Researcher: The target is a YdhG-like domain-containing protein: MPASIYTEKSVKPDDAMLAYDLSGTKPYLDKIAAFIEREYGDCSPEWHFYNKKSGWILKMGAKTRNVLFIVPCPNYFETVFTFGDKAAALIFNSNLPDSIKKDLSEAKKYAEGQTIRIEARTDADLDNILEMIRIKLMN

The starting minibinder is: MKKRLNPKGSEEAEELLSELREFFAAIDQPEDGGGLVPSESEFVEVFENLLESYNYEVDEKDLDILWALYNA

Backbone model:
Amino acid sequence: MPASIYTEKSVKPDDAMLAYDLSGTKPYLDKIAAFIEREYGDCSPEWHFYNKKSGWILKMGAKTRNVLFIVPCPNYFETVFTFGDKAAALIFNSNLPDSIKKDLSEAKKYAEGQTIRIEARTDADLDNILEMIRIKLMN
Amino acid sequence: MKKRLNPKGSEEAEELLSELREFFAAIDQPEDGGGLVPSESEFVEVFENLLESYNYEVDEKDLDILWALYNA
């Protein structure tokens, strides 16, 4: 997971900062939030300054569940998912790209599951991210 | 106004510990020693920030309990 572009603990990010810094990829973030709200109810975005190394990270939740972390970068953002074994099996049996399945198969297993990182740069990236959210929330 | 976390067995404490485990899994670099176990100082930095973020009191005694539960 890369460090956030927002490194100042005293300066919590807002929507105007995101629109400026994410540039043409900002609509992808808006669509992710709208998708979670529409499909699963109560989208709960939360900014946290977890530590100095990581900076400000956006946690996207649905009700009481953590769905993904969003890491703001210059002109794009990274998404970070953690999948338990059941959700991982669904990913392997999905139509997601082989590169994502390979990354998942090679990911270290933690108590919380396996972590996948996907950059949000293109429409195709968004389509893959939305499918991964769907799988995360089905399990 | 700040709230007080019950660090032992509360649903709130369990949710915070789970979030912290997911965060450390997200940042882990296998080549950096291969473990998911942060140092105590790394854990404390993140957990203090998280407690502040949720408007909880930060208490060293509570952090010691949470660290022990994290490693249990």

Modeller: Every statement about binding here comes from a prediction, and the structures too are computed rather than measured.

Researcher: What happens on changing binder glutamate 45 to valine?

Modeller: In helix 2, Glu45 rests against target Asn51 and hydrogen bonds to the backbone of target Lys52. With valine, predicted binding is far weaker. No reliable pose emerges, so the loss of that bond is only a possible cause. The starting design stays the running best.

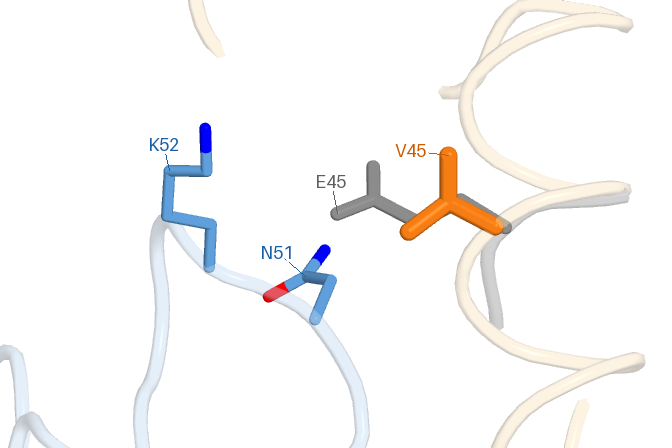
Glutamate 45 to valine, overlaid on the earlier pose, with the old side chain gray, the new one orange, and target Asn51 and Lys52 blue. The close-ups each come from a single predicted structure, whose polar contacts are dashed; a bond that most other predictions lack is treated as absent in the text.

Researcher: And leucine 20 to alanine, in helix 1?

Modeller: Leu20 has no lasting contact with the target. Computed binding goes up, and this becomes the running best. Alanine makes no steady contact either, while binder Phe23 leaves target Met1 and binder Leu50 leaves target His48. The contacts do not explain the gain.

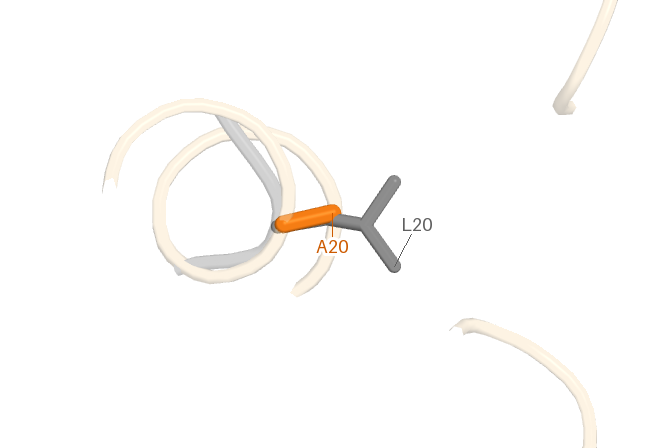
Leucine 20 to alanine, with no target residue near enough to draw.

Researcher: What about serine 39 to alanine?

Modeller: This loop serine does not engage the target. The design ranks about the same, and the change is not kept. Alanine also stays unengaged, which probably explains the indifference.

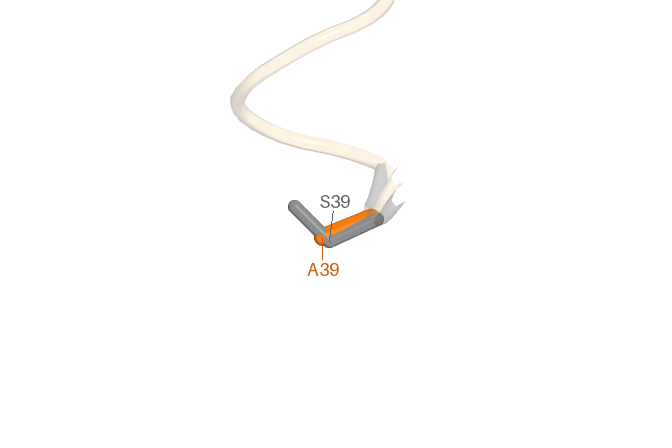
Serine 39 to alanine, with no target residue close by.

Researcher: The next step changes glycine 34 to arginine, glutamate 45 to threonine and tyrosine 54 to threonine.

Modeller: Loop Gly34 grazes target Lys108, Glu45 holds target Asn51 and Lys52, and Tyr54 in helix 2 hydrogen bonds to target Glu46, His48 and Lys59. Predicted affinity decreases, so none is kept. Arg34 and Thr54 find no steady partner, Thr45 only brushes target Tyr50 and Asn51, and binder Ser53 loses its bond to target His48. The threonines may be too short to reach, though no single change can be blamed.

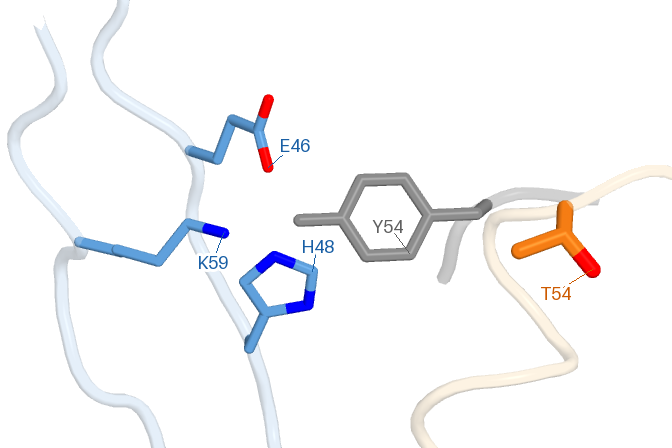
Tyrosine 54 to threonine, with target Glu46, His48 and Lys59.

Researcher: How does glutamine 29 to tyrosine fare?

Modeller: From the loop, Gln29 just reaches target Met1. Predicted binding is essentially unchanged, and glutamine stays. The tyrosine merely skims target Asn51, so its ring apparently adds little.

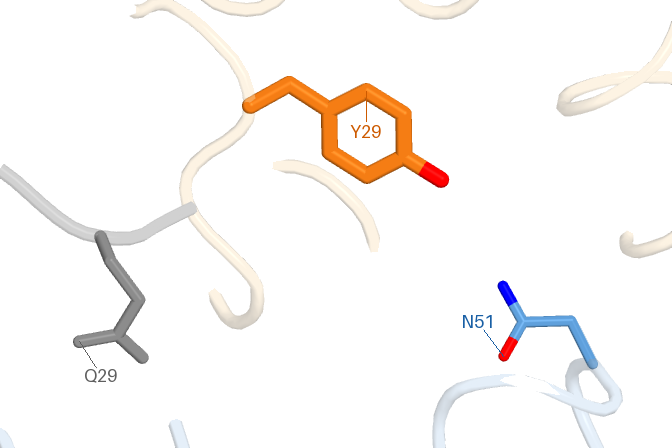
Glutamine 29 to tyrosine near target Asn51, with the old binder overlaid on the new pose.

Researcher: Now phenylalanine 23 to alanine, asparagine 49 to aspartate and tyrosine 54 to valine?

Modeller: Phe23 in helix 1 lies against target Tyr50, Asn51 and Ser54. Asn49 in helix 2 hydrogen bonds to target Lys9 and the backbone of target Phe49 and Tyr50, while Tyr54 bonds to target Glu46, His48 and Lys59. The variant ranks far worse and is dropped. The pose shifts: Ala23 retains only target Tyr50, Asp49 bonds to target His48 instead, Val54 disengages, and binder Glu19 lets go of target Tyr50. Removing two rings and an amide donor together probably undermines this patch.

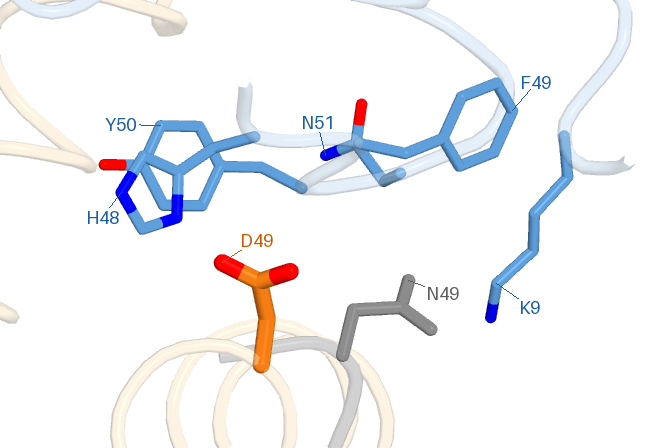
Asparagine 49 to aspartate, with target Lys9, His48, Phe49, Tyr50 and Asn51.

Researcher: What of glutamate 22 to lysine, phenylalanine 23 to histidine and glutamine 29 to tryptophan?

Modeller: Glu22 in helix 1 hydrogen bonds to target Asn66 and touches target Phe69 and Glu112. Phe23 covers the target's Tyr50 loop, and Gln29 grazes target Met1. Computed binding goes down sharply, leaving the running best in place. Lys22 trades target Asn66 for Thr82, and Trp29 lies along target Thr115, Ile116 and Arg117. His23 keeps target Tyr50 and bonds to target Ser54, but loses target Asn51. Its more polar ring may be the cost, although this step does not isolate it.

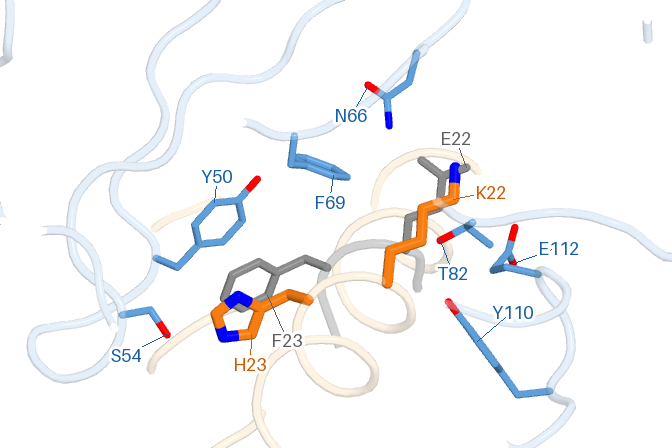
Glutamate 22 to lysine and phenylalanine 23 to histidine, with target residues including Tyr50, Ser54, Asn66 and Phe69.

Researcher: Next come arginine 21 to phenylalanine, valine 46 to arginine and glutamate 52 to valine.

Modeller: Arg21 in helix 1 forms a salt bridge with target Glu112. In helix 2, Val46 sits against target Tyr50 and Asn51, and Glu52 pairs with target Lys9. The predicted effect is strongly negative, and the set is discarded. There is no trustworthy pose to inspect, but losing both salt bridges or crowding a long arginine into valine's space could be responsible.

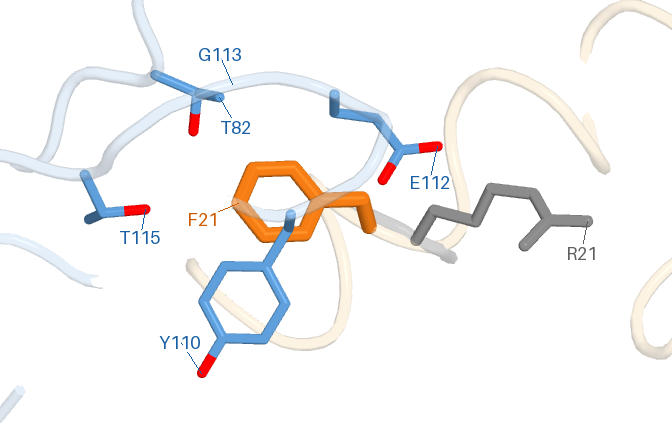
Arginine 21 to phenylalanine, overlaid on the earlier pose, with target residues including Tyr110 and Glu112.

Researcher: And arginine 21 to alanine, glutamate 22 to lysine and isoleucine 27 to glycine?

Modeller: All lie in helix 1, where Arg21 pairs with target Glu112, Glu22 bonds to target Asn66, and Ile27 touches target Met1. Predicted affinity holds about level, and nothing carries forward. The salt bridge and hydrogen bond disappear and Gly27 hardly reaches target Met1, but binder Phe23 gains a backbone bond to that methionine, perhaps compensating. Lys22 is evidently tolerable in this company.

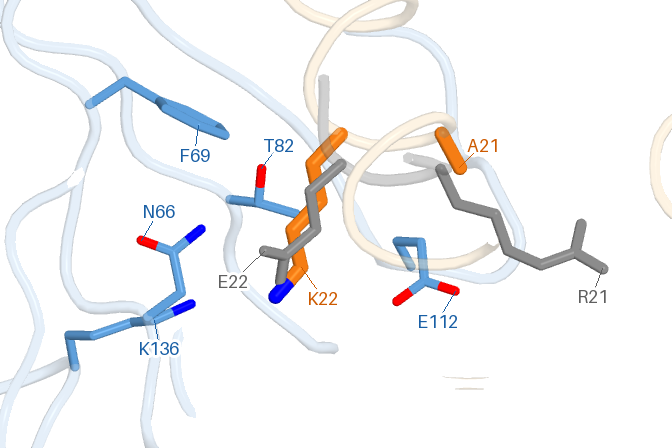
Glutamate 22 to lysine and arginine 21 to alanine, with target Asn66, Phe69, Thr82, Glu112 and Lys136.

Researcher: What does alanine 26 to valine do?

Modeller: Ala26 in helix 1 nestles against target Phe69 and Val80, with a backbone hydrogen bond to target Arg117. Predicted binding is weaker, so alanine stays. Valine keeps those contacts and adds target Thr82, but binder Tyr54 loses its bond to target Lys59. The branched side chain may nudge the binder out of place, and valine also suits helices less well.

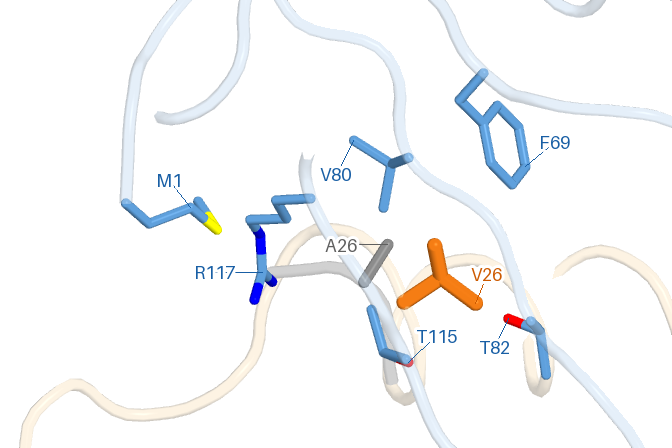
Alanine 26 to valine, with target residues including Phe69, Val80, Thr82 and Arg117.

Researcher: Then glutamate 19 to aspartate, alanine 25 to leucine and aspartate 28 to asparagine?

Modeller: In helix 1, Glu19 hydrogen bonds to target Tyr50 and forms a salt bridge with target Lys59, while Ala25 touches target Tyr110. Loop Asp28 bonds to target Tyr110 and Arg117. The ranking hardly moves, and the running best stands. Asp19 preserves both interactions, Leu25 adds target Thr82 and Glu112, and Asn28 switches to target Asn51. Gains and losses may cancel.

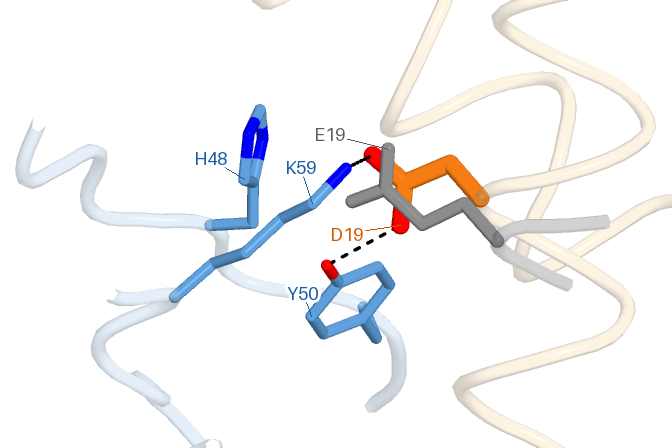
Glutamate 19 to aspartate, with target His48, Tyr50 and Lys59.

Researcher: How about glutamate 22 to aspartate, alanine 25 to serine and serine 53 to glutamate?

Modeller: Glu22 meets target Asn66, Phe69 and Glu112, Ala25 touches target Tyr110, and Ser53 in helix 2 hydrogen bonds to target His48. Predicted affinity increases, and all three join Ala20 in the running best. Asp22 keeps only target Phe69, and Ser25 adds a backbone bond to target Thr115. Glu53 both bonds to and lies against target His48, and reaches the backbone of target Phe49. Binder Ile27 moves from target Met1 to Phe69 and Val80, while target His48 gains a bond with binder Glu19 and loses one with binder Tyr54. Longer reach at 53 may help, as may withdrawing an acid from target Glu112, but the credit cannot be divided.

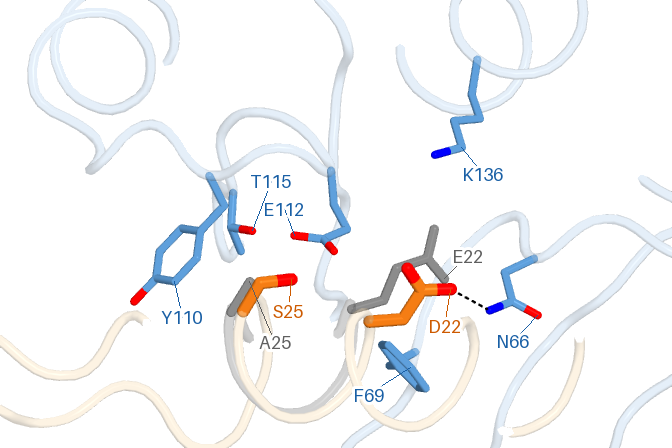
Glutamate 22 to aspartate and alanine 25 to serine, with target residues including Phe69, Tyr110, Glu112 and Thr115.

Researcher: What follows from phenylalanine 24 to leucine?

Modeller: Phe24 in helix 1 makes only glancing contact with target Tyr110. The variant ranks worse and is set aside. Leucine has no steady target contact, binder Ser25 loses its bond to target Thr115, and binder Asp28 no longer leans on target Lys53. The ring may help position its neighbours.

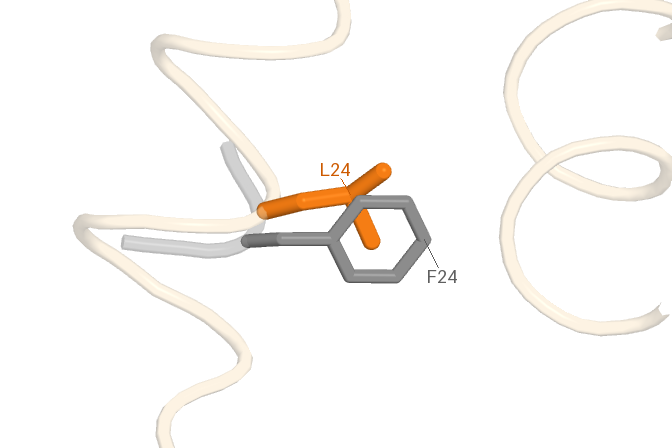
Phenylalanine 24 to leucine, with no target residue within drawing range.

Researcher: And glutamate 52 to asparagine?

Modeller: Glu52 makes the salt bridge to target Lys9. Computed binding goes down steeply, so glutamate remains. Asn52 finds no partner, the pose moves, and binder Leu36 comes off target Tyr110. The charge pair probably anchors helix 2 in a way the shorter, neutral amide cannot.

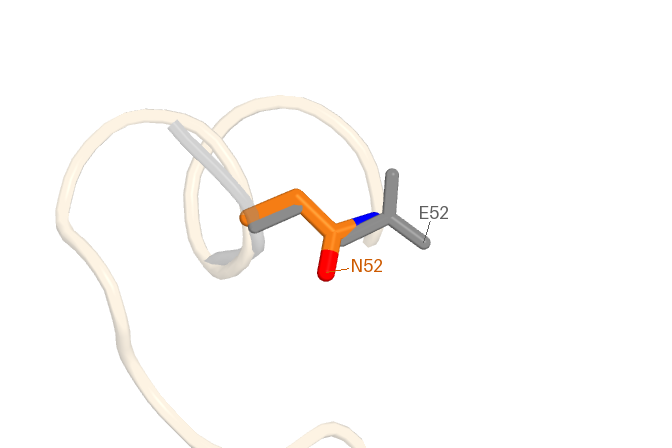
Glutamate 52 to asparagine, with the old binder overlaid on the new pose and no target residue near enough to draw.

Researcher: What about phenylalanine 23 to serine?

Modeller: Phe23 still covers target Tyr50, Asn51 and Ser54. Predicted binding is much weaker, and the change is rejected. The binder cannot be placed with confidence, plausibly because a small hydroxyl side chain cannot replace the ring's broad nonpolar surface.

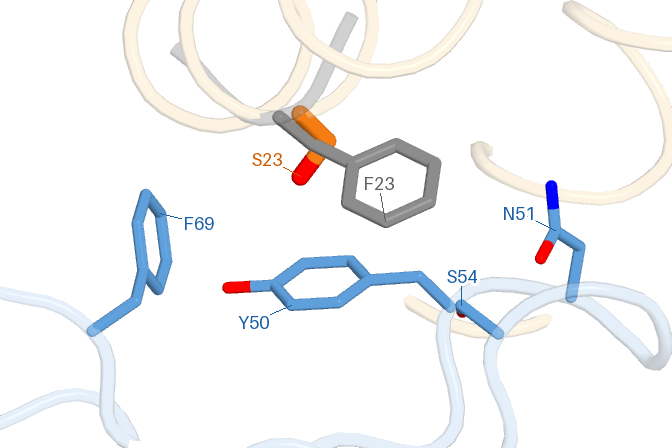
Phenylalanine 23 to serine, overlaid on the earlier pose, with target Tyr50, Asn51, Ser54 and Phe69.

Researcher: This step takes serine 25 to leucine, valine 37 to asparagine and phenylalanine 47 to methionine.

Modeller: Ser25 contacts target Tyr110 and Thr115, whereas Val37 in the loop and Phe47 in helix 2 have no regular target partner. The predicted effect is roughly neutral, and none is adopted. Leu25 adds target Thr82 and Glu112, and the other two remain unengaged. The backbone bond to target Thr115 survives, suggesting that it does not require serine.

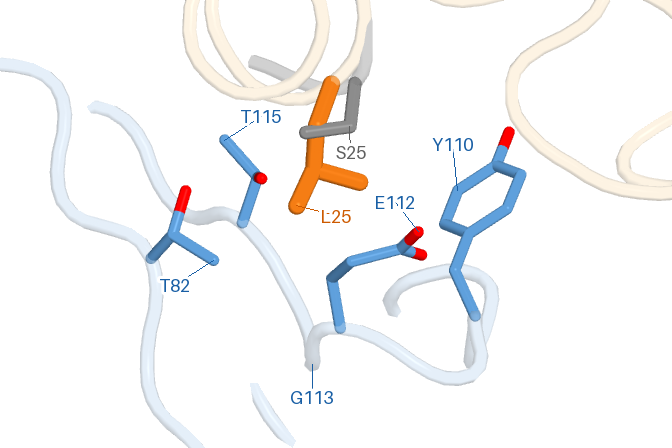
Serine 25 to leucine, with target Thr82, Tyr110, Glu112, Gly113 and Thr115.

Researcher: Now glutamine 29 to alanine, leucine 36 to proline and glutamate 53 to aspartate?

Modeller: In the loop, Gln29 now rests on target Tyr110, and Leu36 on target Lys108 and Tyr110. Glu53 bonds to target His48 and Phe49. Computed binding stays much the same, as the running best is left in place. Ala29 grazes target Met1, Pro36 keeps target Tyr110, and Asp53 holds target His48 but not Phe49. Binder Tyr54 gains bonds to target His48 and Lys59, possibly offsetting the losses.

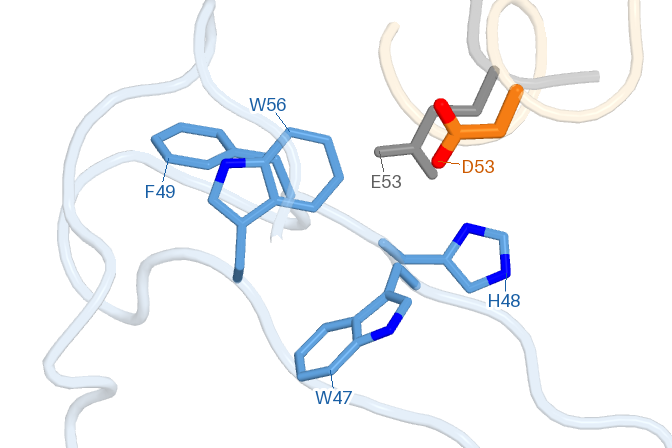
Glutamate 53 to aspartate, with target Trp47, His48, Phe49 and Trp56.

Researcher: And phenylalanine 23 to glutamine?

Modeller: This replaces the ring lying against target Tyr50, Asn51 and Ser54. Predicted affinity decreases greatly, and phenylalanine stays. No dependable pose results. Glutamine is longer than serine yet also fares badly, suggesting that this site needs a large nonpolar surface.

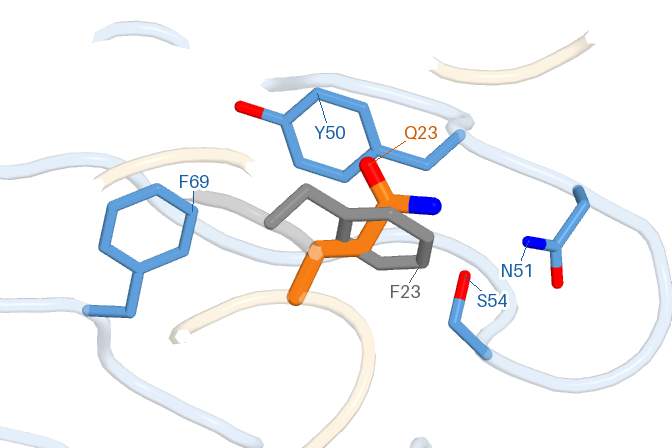
Phenylalanine 23 to glutamine, with target Tyr50, Asn51, Ser54 and Phe69.

Researcher: Which design comes out best overall?

Modeller: It combines leucine 20 to alanine, glutamate 22 to aspartate, alanine 25 to serine and serine 53 to glutamate. It ranks better than the start and has a confidently predicted interface: MKKRLNPKGSEEAEELLSEARDFFSAIDQPEDGGGLVPSESEFVEVFENLLEEYNYEVDEKDLDILWALYNA

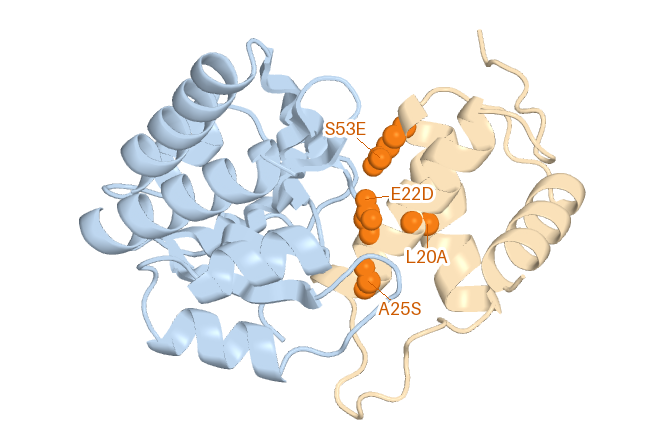
The whole final complex, with the target pale blue, the binder pale orange and side chains that differ from the start as orange spheres.

Researcher: So what does this target want from a binder?

Modeller: The predictions favor a grip on the target's Tyr50 loop and Lys9. Single changes make the clearest case for three binder residues: the nonpolar ring of Phe23 against that loop, Glu45 reaching the backbone of target Lys52, and the negative charge of Glu52 beside target Lys9. Binder Val46, Asn49 and Tyr54 supply nearby packing and hydrogen bonds, though they are changed only in combinations. Acids at binder positions 19 and 53 suit target Lys59 and His48 respectively, and either length appears acceptable.

Against target Phe69, the predictions favor a small Ala26 in the binder. They also prefer binder Phe24 and Ala20 despite little direct contact, while positions 25, 29 and 39 look permissive. They argue against small or polar replacements at 23, removing the acids at 45 or 52, and branching at 26, where extra contacts come with weaker predicted binding.